# Side-chain swaps in a minibinder against RacP

The target is the RacP protein from Streptomyces.

Target sequence: MLMQARPAGLHMPQLMRATECTRGQVRSGLAMLRDIIATKGWPPLVYTRADGYQFTADPDVLQSYEVAVIREKLTEIRRLITGTVTPHAALAPDDKWVRHIVAQLNSVESTLDLIA

Starting binder: MPKLVKKAVKRMLKSVKLSKKDKEKIEKKVEKKYSKIIKELGIEDPENLSDDELERVLIAVGILTGYYIAEMMKKKKKKKKKQ

The two are predicted to dock like this:
């Protein structure tokens, strides 16, 4: 029987089988584990599509993961802005909160571009 | 359950506000499922875990422990609210 090299991480189906938990139970456990990791200063638990959930202490891997996740969320926010907030600003040009939101998003993206 | 894995579970439990009795209950529940975790992760020698195998065990055990903690704390909040 061939023993193949395996990634260090685990994907959701493996976690569900190993723990005998539903997807929701695994997510609940994951949230609690991440809270405890933050409190105890353990290596962060990260997810990649290729390797699943794994602990990593490599700063470059952590930064790349964090930048990618933040960029994905910024894209989602910009789609909201394009579809509703920007038309709202045209109807209510004195509404300052739209300008504040756009400025903050631009600032975050500028920061990500500097460290990428 | 190896000493290193048991220590990790105890460290998780130390960081939460639960009674000693509740923490021991969670620890026993995790220990009961340890052999299933080992089997499903495809580990052939549970007494000599490679670094990769240990990480996989710690991830699975950590999530299971986290779930039991979350469930127990949810029950305590419901009981406290009803009083």
């Amino acid at each position: 029987m061939l023993m193949q090299a395996r990634p260090a991480g685990l994907h959701m189906p493996q976690l569900m089988r190993a723990t005998e938990c539903t997807r929701g139970q695994v997510r609940s456990g994951l949230a609690m584990l991440r809270d405890i990791i933050a409190t105890k200063g353990w290596p962060p638990l990260v997810y990649t599509r290729a390797d699943g959930y794994q602990f990593t202490a490599d700063p470059d891997v952590l930064q790349s993961y964090e930048v990618a996740v933040i960029r994905e969320k910024l894209t989602e926010i910009r789609r909201l802005i394009t579809g509703t907030v920007t038309p709202h600003a045209a109807l209510a040009p004195d509404d300052k909160w739209v300008r504040h939101i756009v400025a903050q998003l631009n600032s975050v993206e500028s920061t990500l571009d500097l460290i990428a | 359950m190896p000493k290193l894995v048991k220590k990790a579970v105890k460290r998780m439990l130390k960081s939460v506000k639960l009674s000693k009795k509740d923490k021991e209950k969670i620890e026993k529940k995790v220990e009961k499922k340890y052999s299933k975790i080992i089997k499903e992760l495809g580990i052939e020698d549970p007494e000599n875990l490679s670094d990769d195998e240990l990480e996989r065990v710690l991830i699975a055990v950590g999530i299971l422990t986290g779930y039991y903690i979350a469930e127990m704390m949810k029950k305590k909040k419901k009981k406290k609210k009803k009083q």

Every structure and binding outcome here comes from computer models of the complex, not from measurements.

## Ile63Thr

Ile63Thr is a predicted improvement over the starting binder and becomes the parent, the best design so far. On binder helix 3, Ile63 packs against target Leu15, Val26, Gly29 and Leu30. Threonine keeps all but Leu15, while binder Ile59 loses target Leu45. Lost contacts don't explain a gain, but a smaller side chain may sit more comfortably here.

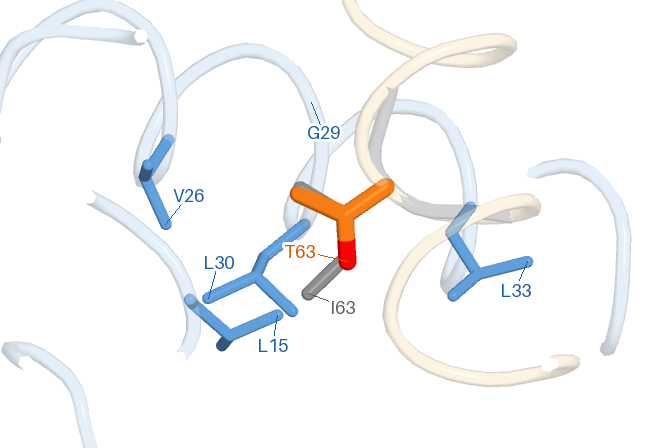
Ile63Thr near target Leu15, Val26, Gly29 and Leu30, with the old side chain gray, the new one orange and target residues blue. These views use one predicted model apiece and draw its polar contacts as dashes; the text counts only contacts that most of the models share.

## Met12Arg/Ser15Lys/Lys33Gly

With Met12Arg/Ser15Lys/Lys33Gly, the binder is expected to rank below the parent. On helix 1, Arg12 keeps methionine's contacts with target Leu33 and Ile36 and adds Trp42, but brings charge to a greasy patch. Lys15 loses serine's contact with target Lys40, possibly through repulsion. On helix 2, Gly33 gives up a salt bridge to target Glu20 and a hydrogen bond to Thr19's backbone. Any of these could be responsible.

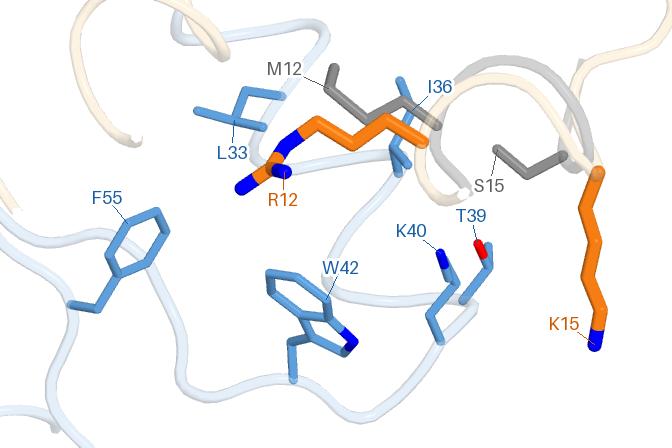
Met12Arg and Ser15Lys beside target Leu33, Ile36, Lys40 and Trp42.

## Glu40Ile/Ile59Lys/Ala70Leu

Glu40Ile/Ile59Lys/Ala70Leu strongly disfavors predicted binding, and the model cannot place the binder reliably. In the parent, Glu40 on helix 2 lies against target Arg17 and Ala18. On helix 3, Ile59 contacts target Leu10, Gln54 and Phe55, and Ala70 grazes Ser28 and Met32. Burying lysine at the largely hydrophobic 59 site is a plausible cause, though it isn't isolated.

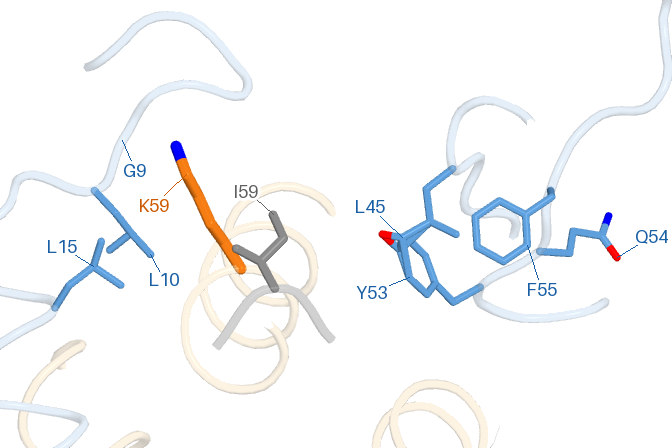
Ile59Lys among target Leu10, Leu45, Tyr53, Gln54 and Phe55.

## Lys36Tyr/Glu40Lys/Ile59Trp

Against the parent, Lys36Tyr/Glu40Lys/Ile59Trp ranks far lower for predicted binding, with no trustworthy docked arrangement. Tyr36 on helix 2 cannot keep lysine's salt bridge to target Glu20, Lys40 puts positive charge beside target Arg17, and tryptophan may be too bulky for isoleucine's slot. These possible costs can't be separated.

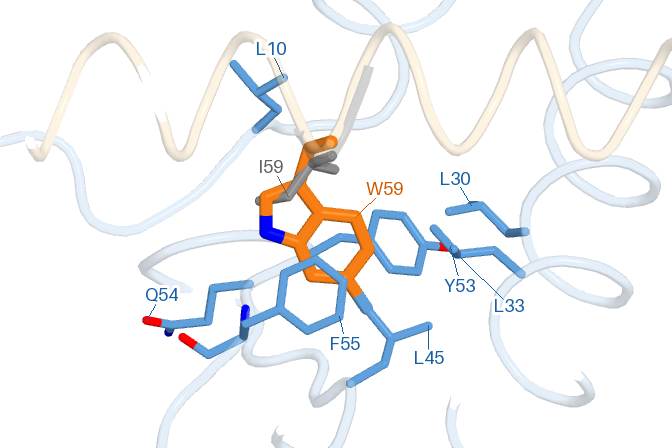
Ile59Trp with target Leu10, Leu45, Tyr53 and Phe55.

## Ser15Ala/Ala60Met/Thr63Ile

Ser15Ala/Ala60Met/Thr63Ile is a predicted setback, despite added packing. Ala15 picks up target Ile36, Met60 on helix 3 presses on Gln14, Leu15 and Ala18 where alanine made little contact, and Ile63 regains Leu15. Meanwhile, binder Lys36 loses its salt bridge and binder Leu41 leaves target Leu10. Undoing the earlier threonine swap probably contributes.

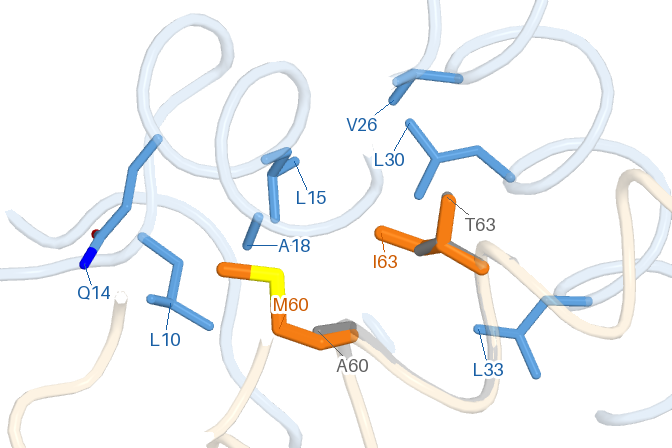
Thr63Ile and Ala60Met near target Gln14, Leu15, Ala18, Val26 and Leu30.

## Val16Thr/Leu58Ile/Ile59Arg

With Val16Thr/Leu58Ile/Ile59Arg, predicted binding falls far below the parent's, and the binder's placement becomes uncertain. In the parent, loop residue Val16 rests on target Ile36, and Leu58 on helix 3 only brushes Phe55. Those swaps are chemically modest, so suspicion falls on the long, charged arginine facing target Leu10 and Phe55.

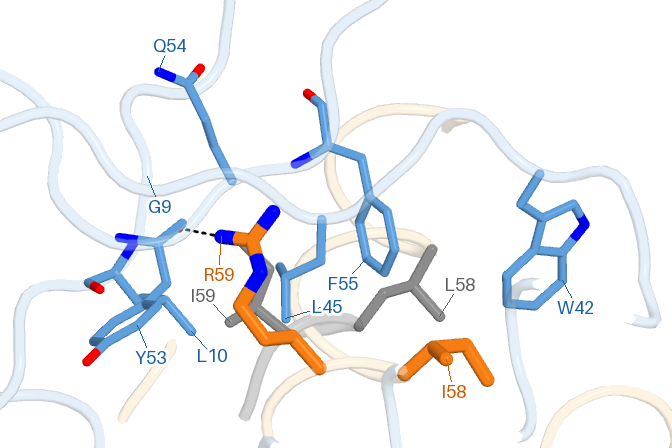
Ile59Arg and Leu58Ile near target Leu10, Tyr53, Gln54 and Phe55.

## Ala70Thr

Ala70Thr has a neutral influence on predicted binding, so the parent stays. Both side chains just skim target Ser28 and Met32, suggesting an edge position with room for a small polar group.

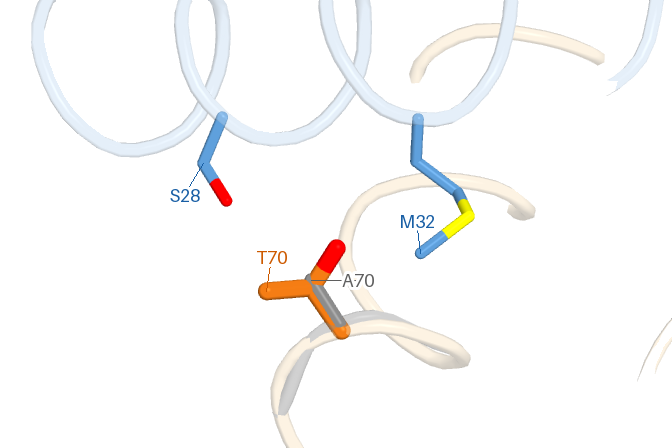
Ala70Thr beside target Ser28 and Met32.

## Ala8Arg

Compared with the parent, Ala8Arg ranks far higher for predicted binding and replaces it. This helix 1 position contacts target Trp42 before and after. Arginine could cover more of the ring and add a cation–π attraction, though the contacts don't establish that. Binder Tyr67 also gains packing against target Cys21.

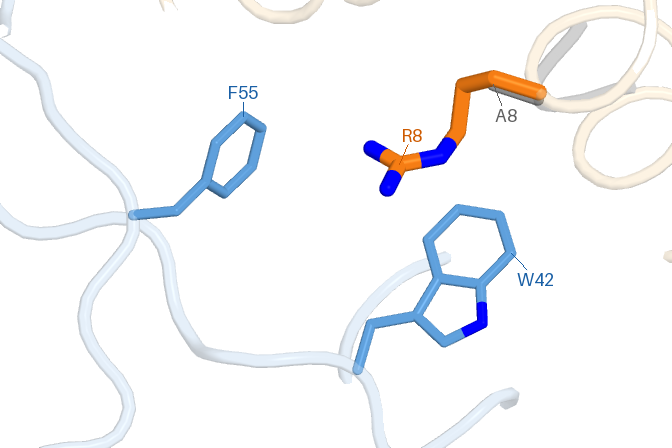
Ala8Arg with target Trp42 and Phe55.

## Ile59Leu

Ile59Leu is a neutral change in the predictions and isn't kept. Leucine contacts target Leu10, Tyr53 and Phe55, as isoleucine does in this parent, so similar size and hydrophobicity seem sufficient. Binder Glu55 loses its packing and backbone hydrogen bond with target Phe55 at no apparent cost.

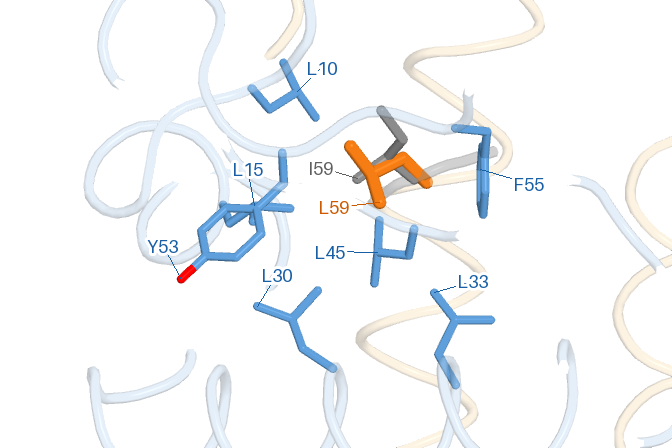
Ile59Leu among target Leu10, Tyr53 and Phe55.

## Ile37Phe/Leu58Ile/Ala60Ser

With Ile37Phe/Leu58Ile/Ala60Ser, the binder is predicted to trail the parent. On helix 2, Phe37 packs against target Ala18 and Thr19, where isoleucine only grazed Ala18. Ile58 closes on target Phe55, and Ser60 stays as loosely engaged as alanine. Binder Glu40 gains a salt bridge to target Arg17, but Lys33 loses its hydrogen bond to Thr19 and Ile59 loses Tyr53. The added bulk may shift the helices, though no swap is singled out.

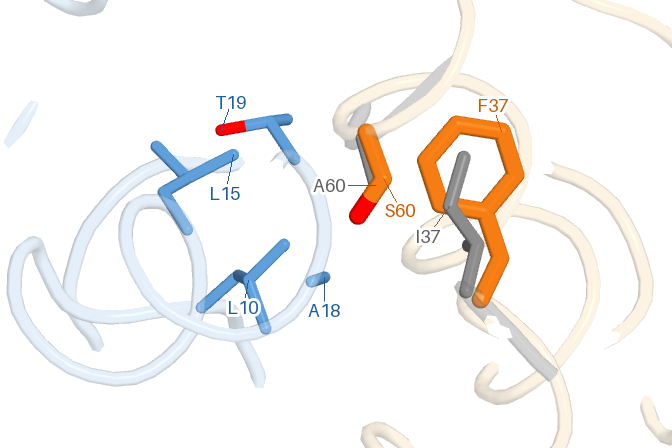
Ala60Ser and Ile37Phe near target Leu10, Leu15, Ala18 and Thr19.

## Glu40Val

Glu40Val leaves predicted binding about where it was, and the parent stands. Valine lies against target Arg17 and Ala18 just as glutamate does, so negative charge appears dispensable here.

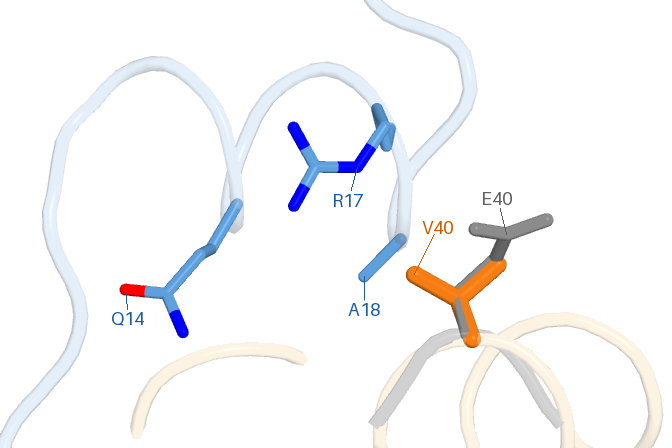
Glu40Val beside target Gln14, Arg17 and Ala18.

## Arg11Glu/Glu40Val/Ile59Leu

Set against the parent, Arg11Glu/Glu40Val/Ile59Leu ranks higher for predicted binding, and all three swaps carry forward. On helix 1, Glu11 keeps arginine's packing on target Trp42 and adds a salt bridge to Lys40. Val40 and Leu59 keep their predecessors' contacts, while binder Val16 and Glu55 lose their packing. Since Glu40Val and Ile59Leu are each neutral alone, the charge reversal is the likeliest contributor, although it is never tested by itself.

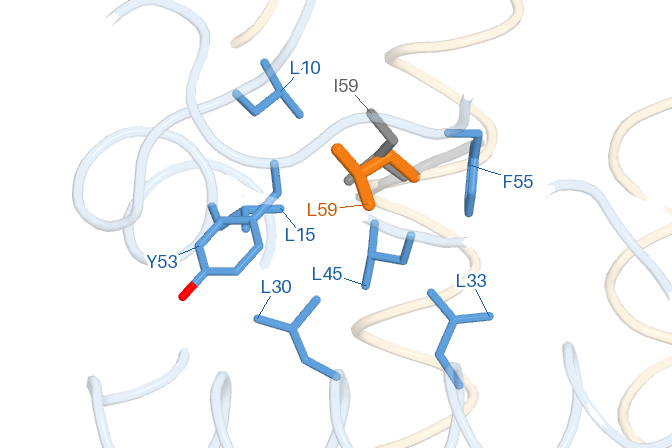
Ile59Leu, one swap in this mutant, with target Leu10, Tyr53 and Phe55.

## Val16Ala

Val16Ala makes no real difference to predicted binding and isn't adopted. The loop valine now only grazes target Ile36, so little is lost when alanine drops that contact. Binder Glu11 gains a backbone hydrogen bond with target Lys40.

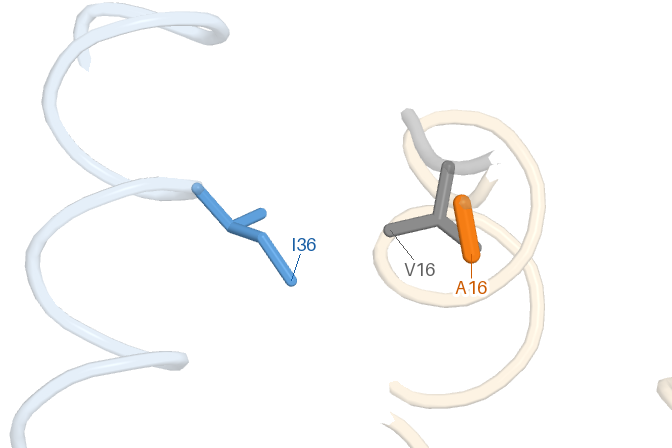
Val16Ala near target Ile36.

## Lys14Pro

With Lys14Pro, the binder is expected to rank alongside the parent, which stays. Lys14 brushes target Lys40, whereas proline makes no lasting contact. Binder Glu11 trades its salt bridge to Lys40 for a backbone hydrogen bond. Proline usually disrupts helices, but may be tolerated this near the end of helix 1.

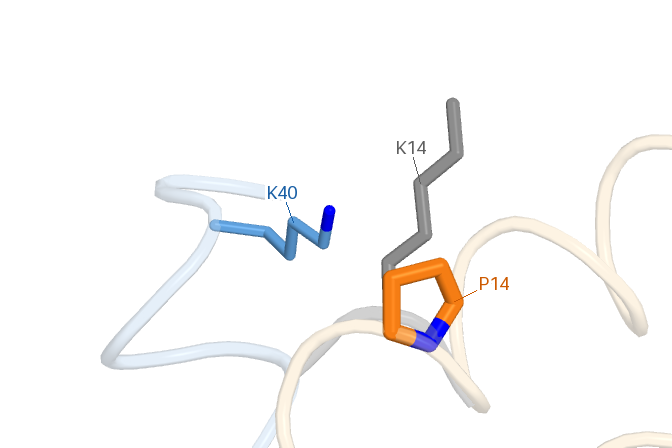
Lys14Pro near target Lys40.

## Ser15Asp

Ser15Asp neither helps nor hurts predicted binding and is left out. Aspartate exchanges serine's packing on target Ile36 for a salt bridge to Lys40, with which binder Glu11 also gains a backbone hydrogen bond. Another acid may add little when Glu11 already pairs with that lysine.

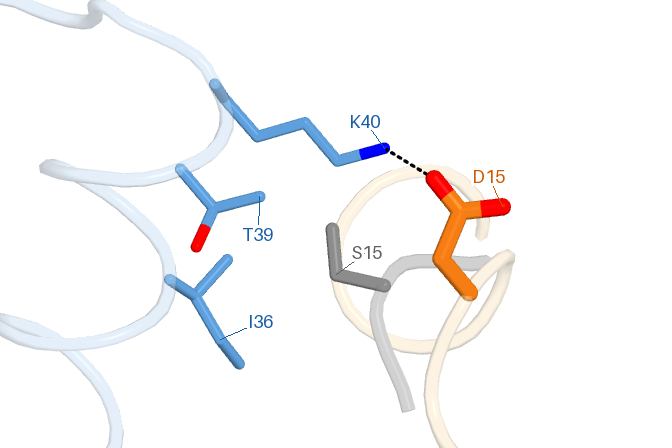
Ser15Asp beside target Ile36, Thr39 and Lys40.

## Glu11Asp/Leu59Ala/Ile69Val

Relative to the parent, Glu11Asp/Leu59Ala/Ile69Val ranks lower for predicted binding. Asp11 keeps the salt bridge to target Lys40 and hydrogen-bonds to Trp42 instead of packing on it. Val69 on helix 3 holds target Met32 and adds Ile36. Ala59, however, scarcely reaches target Leu10, Tyr53 and Phe55. That underfilled pocket is a likely cost, though binder Lys36 also loses its salt bridge.

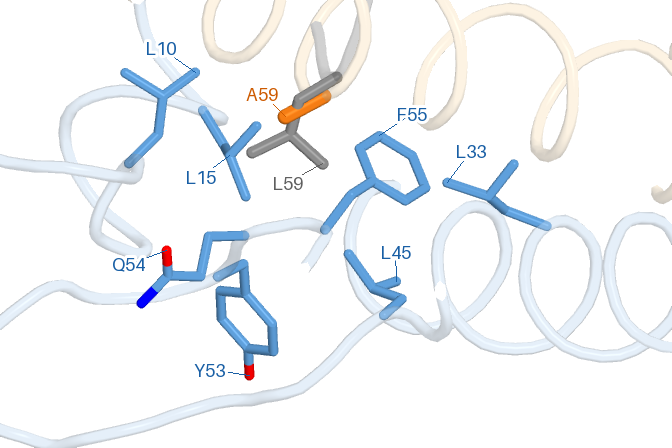
Leu59Ala among target Leu10, Leu15, Tyr53 and Phe55.

## Met12Ala

Met12Ala is a setback for predicted binding. Methionine spans target Leu33, Ile36 and Trp42, while alanine reaches only Ile36. Binder Glu11 also loses its salt bridge, and Ser15 its packing. The long nonpolar side chain probably anchors this stretch of helix 1.

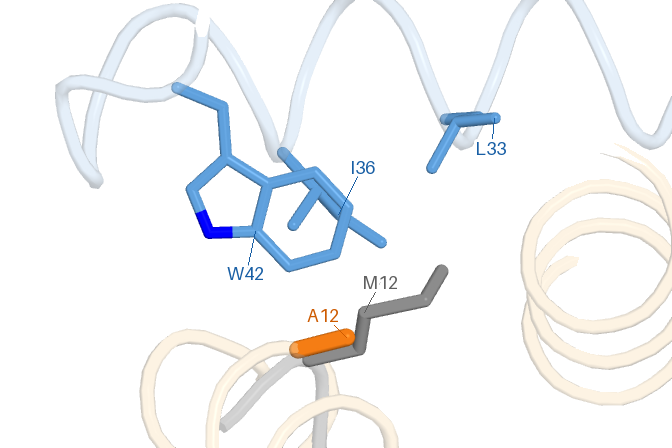
Met12Ala with target Leu33, Ile36 and Trp42.

## Lys14Asp

With Lys14Asp, predicted binding is level with the parent's, so the swap isn't kept. Aspartate, like lysine, only skims target Lys40. Binder Val16 gains target Ile36 as Ser15 loses it. Glu11's salt bridge disappears without a clear penalty, so that pairing may not fully explain the gain from Arg11Glu/Glu40Val/Ile59Leu.

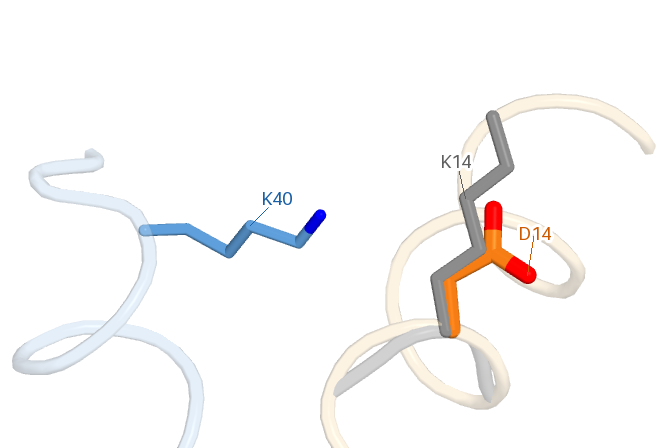
Lys14Asp near target Lys40.

## What RacP wants from a binder

The best design carries Ala8Arg/Arg11Glu/Glu40Val/Ile59Leu/Ile63Thr. It has a confidently modeled interface and is predicted to bind far better than the starting binder.

Final binder: MPKLVKKRVKEMLKSVKLSKKDKEKIEKKVEKKYSKIIKVLGIEDPENLSDDELERVLLAVGTLTGYYIAEMMKKKKKKKKKQ

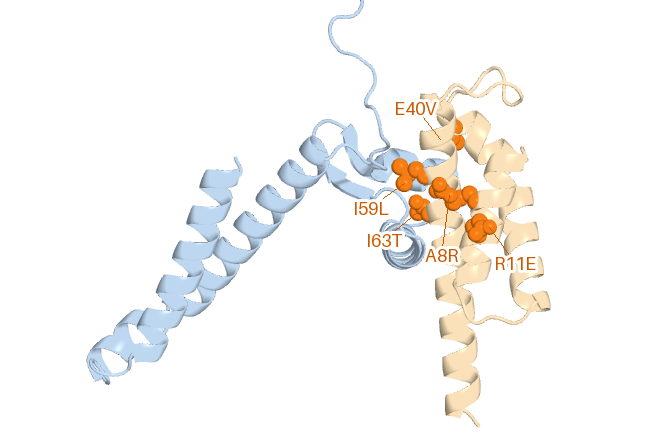
The final complex, with the target pale blue, the binder pale orange and side chains that differ from the start as orange spheres.

On binder helix 1, the predictions favor arginine at 8 against target Trp42 and methionine at 12 across Leu33, Ile36 and Trp42. Glutamate at 11, near target Lys40, is probably helpful.

On helix 3, they favor leucine or isoleucine at 59, facing target Leu10, Tyr53 and Phe55, and threonine over isoleucine at 63, facing Val26, Gly29 and Leu30. Binder Tyr67 packs on target Cys21 and hydrogen-bonds to Gln25, though it is never varied.

On helix 2, Lys33 and Lys36 pair with target Glu20 and seem worth keeping, although neither is changed alone. Position 40 accepts glutamate or valine, and the peripheral positions 14, 15, 16 and 70 tolerate the single swaps tried.

The predictions argue against shrinking Met12 and against charged, very large or tiny side chains at 59, though that evidence for 59 comes from combined swaps. Extra packing or another salt bridge does not by itself improve predicted binding.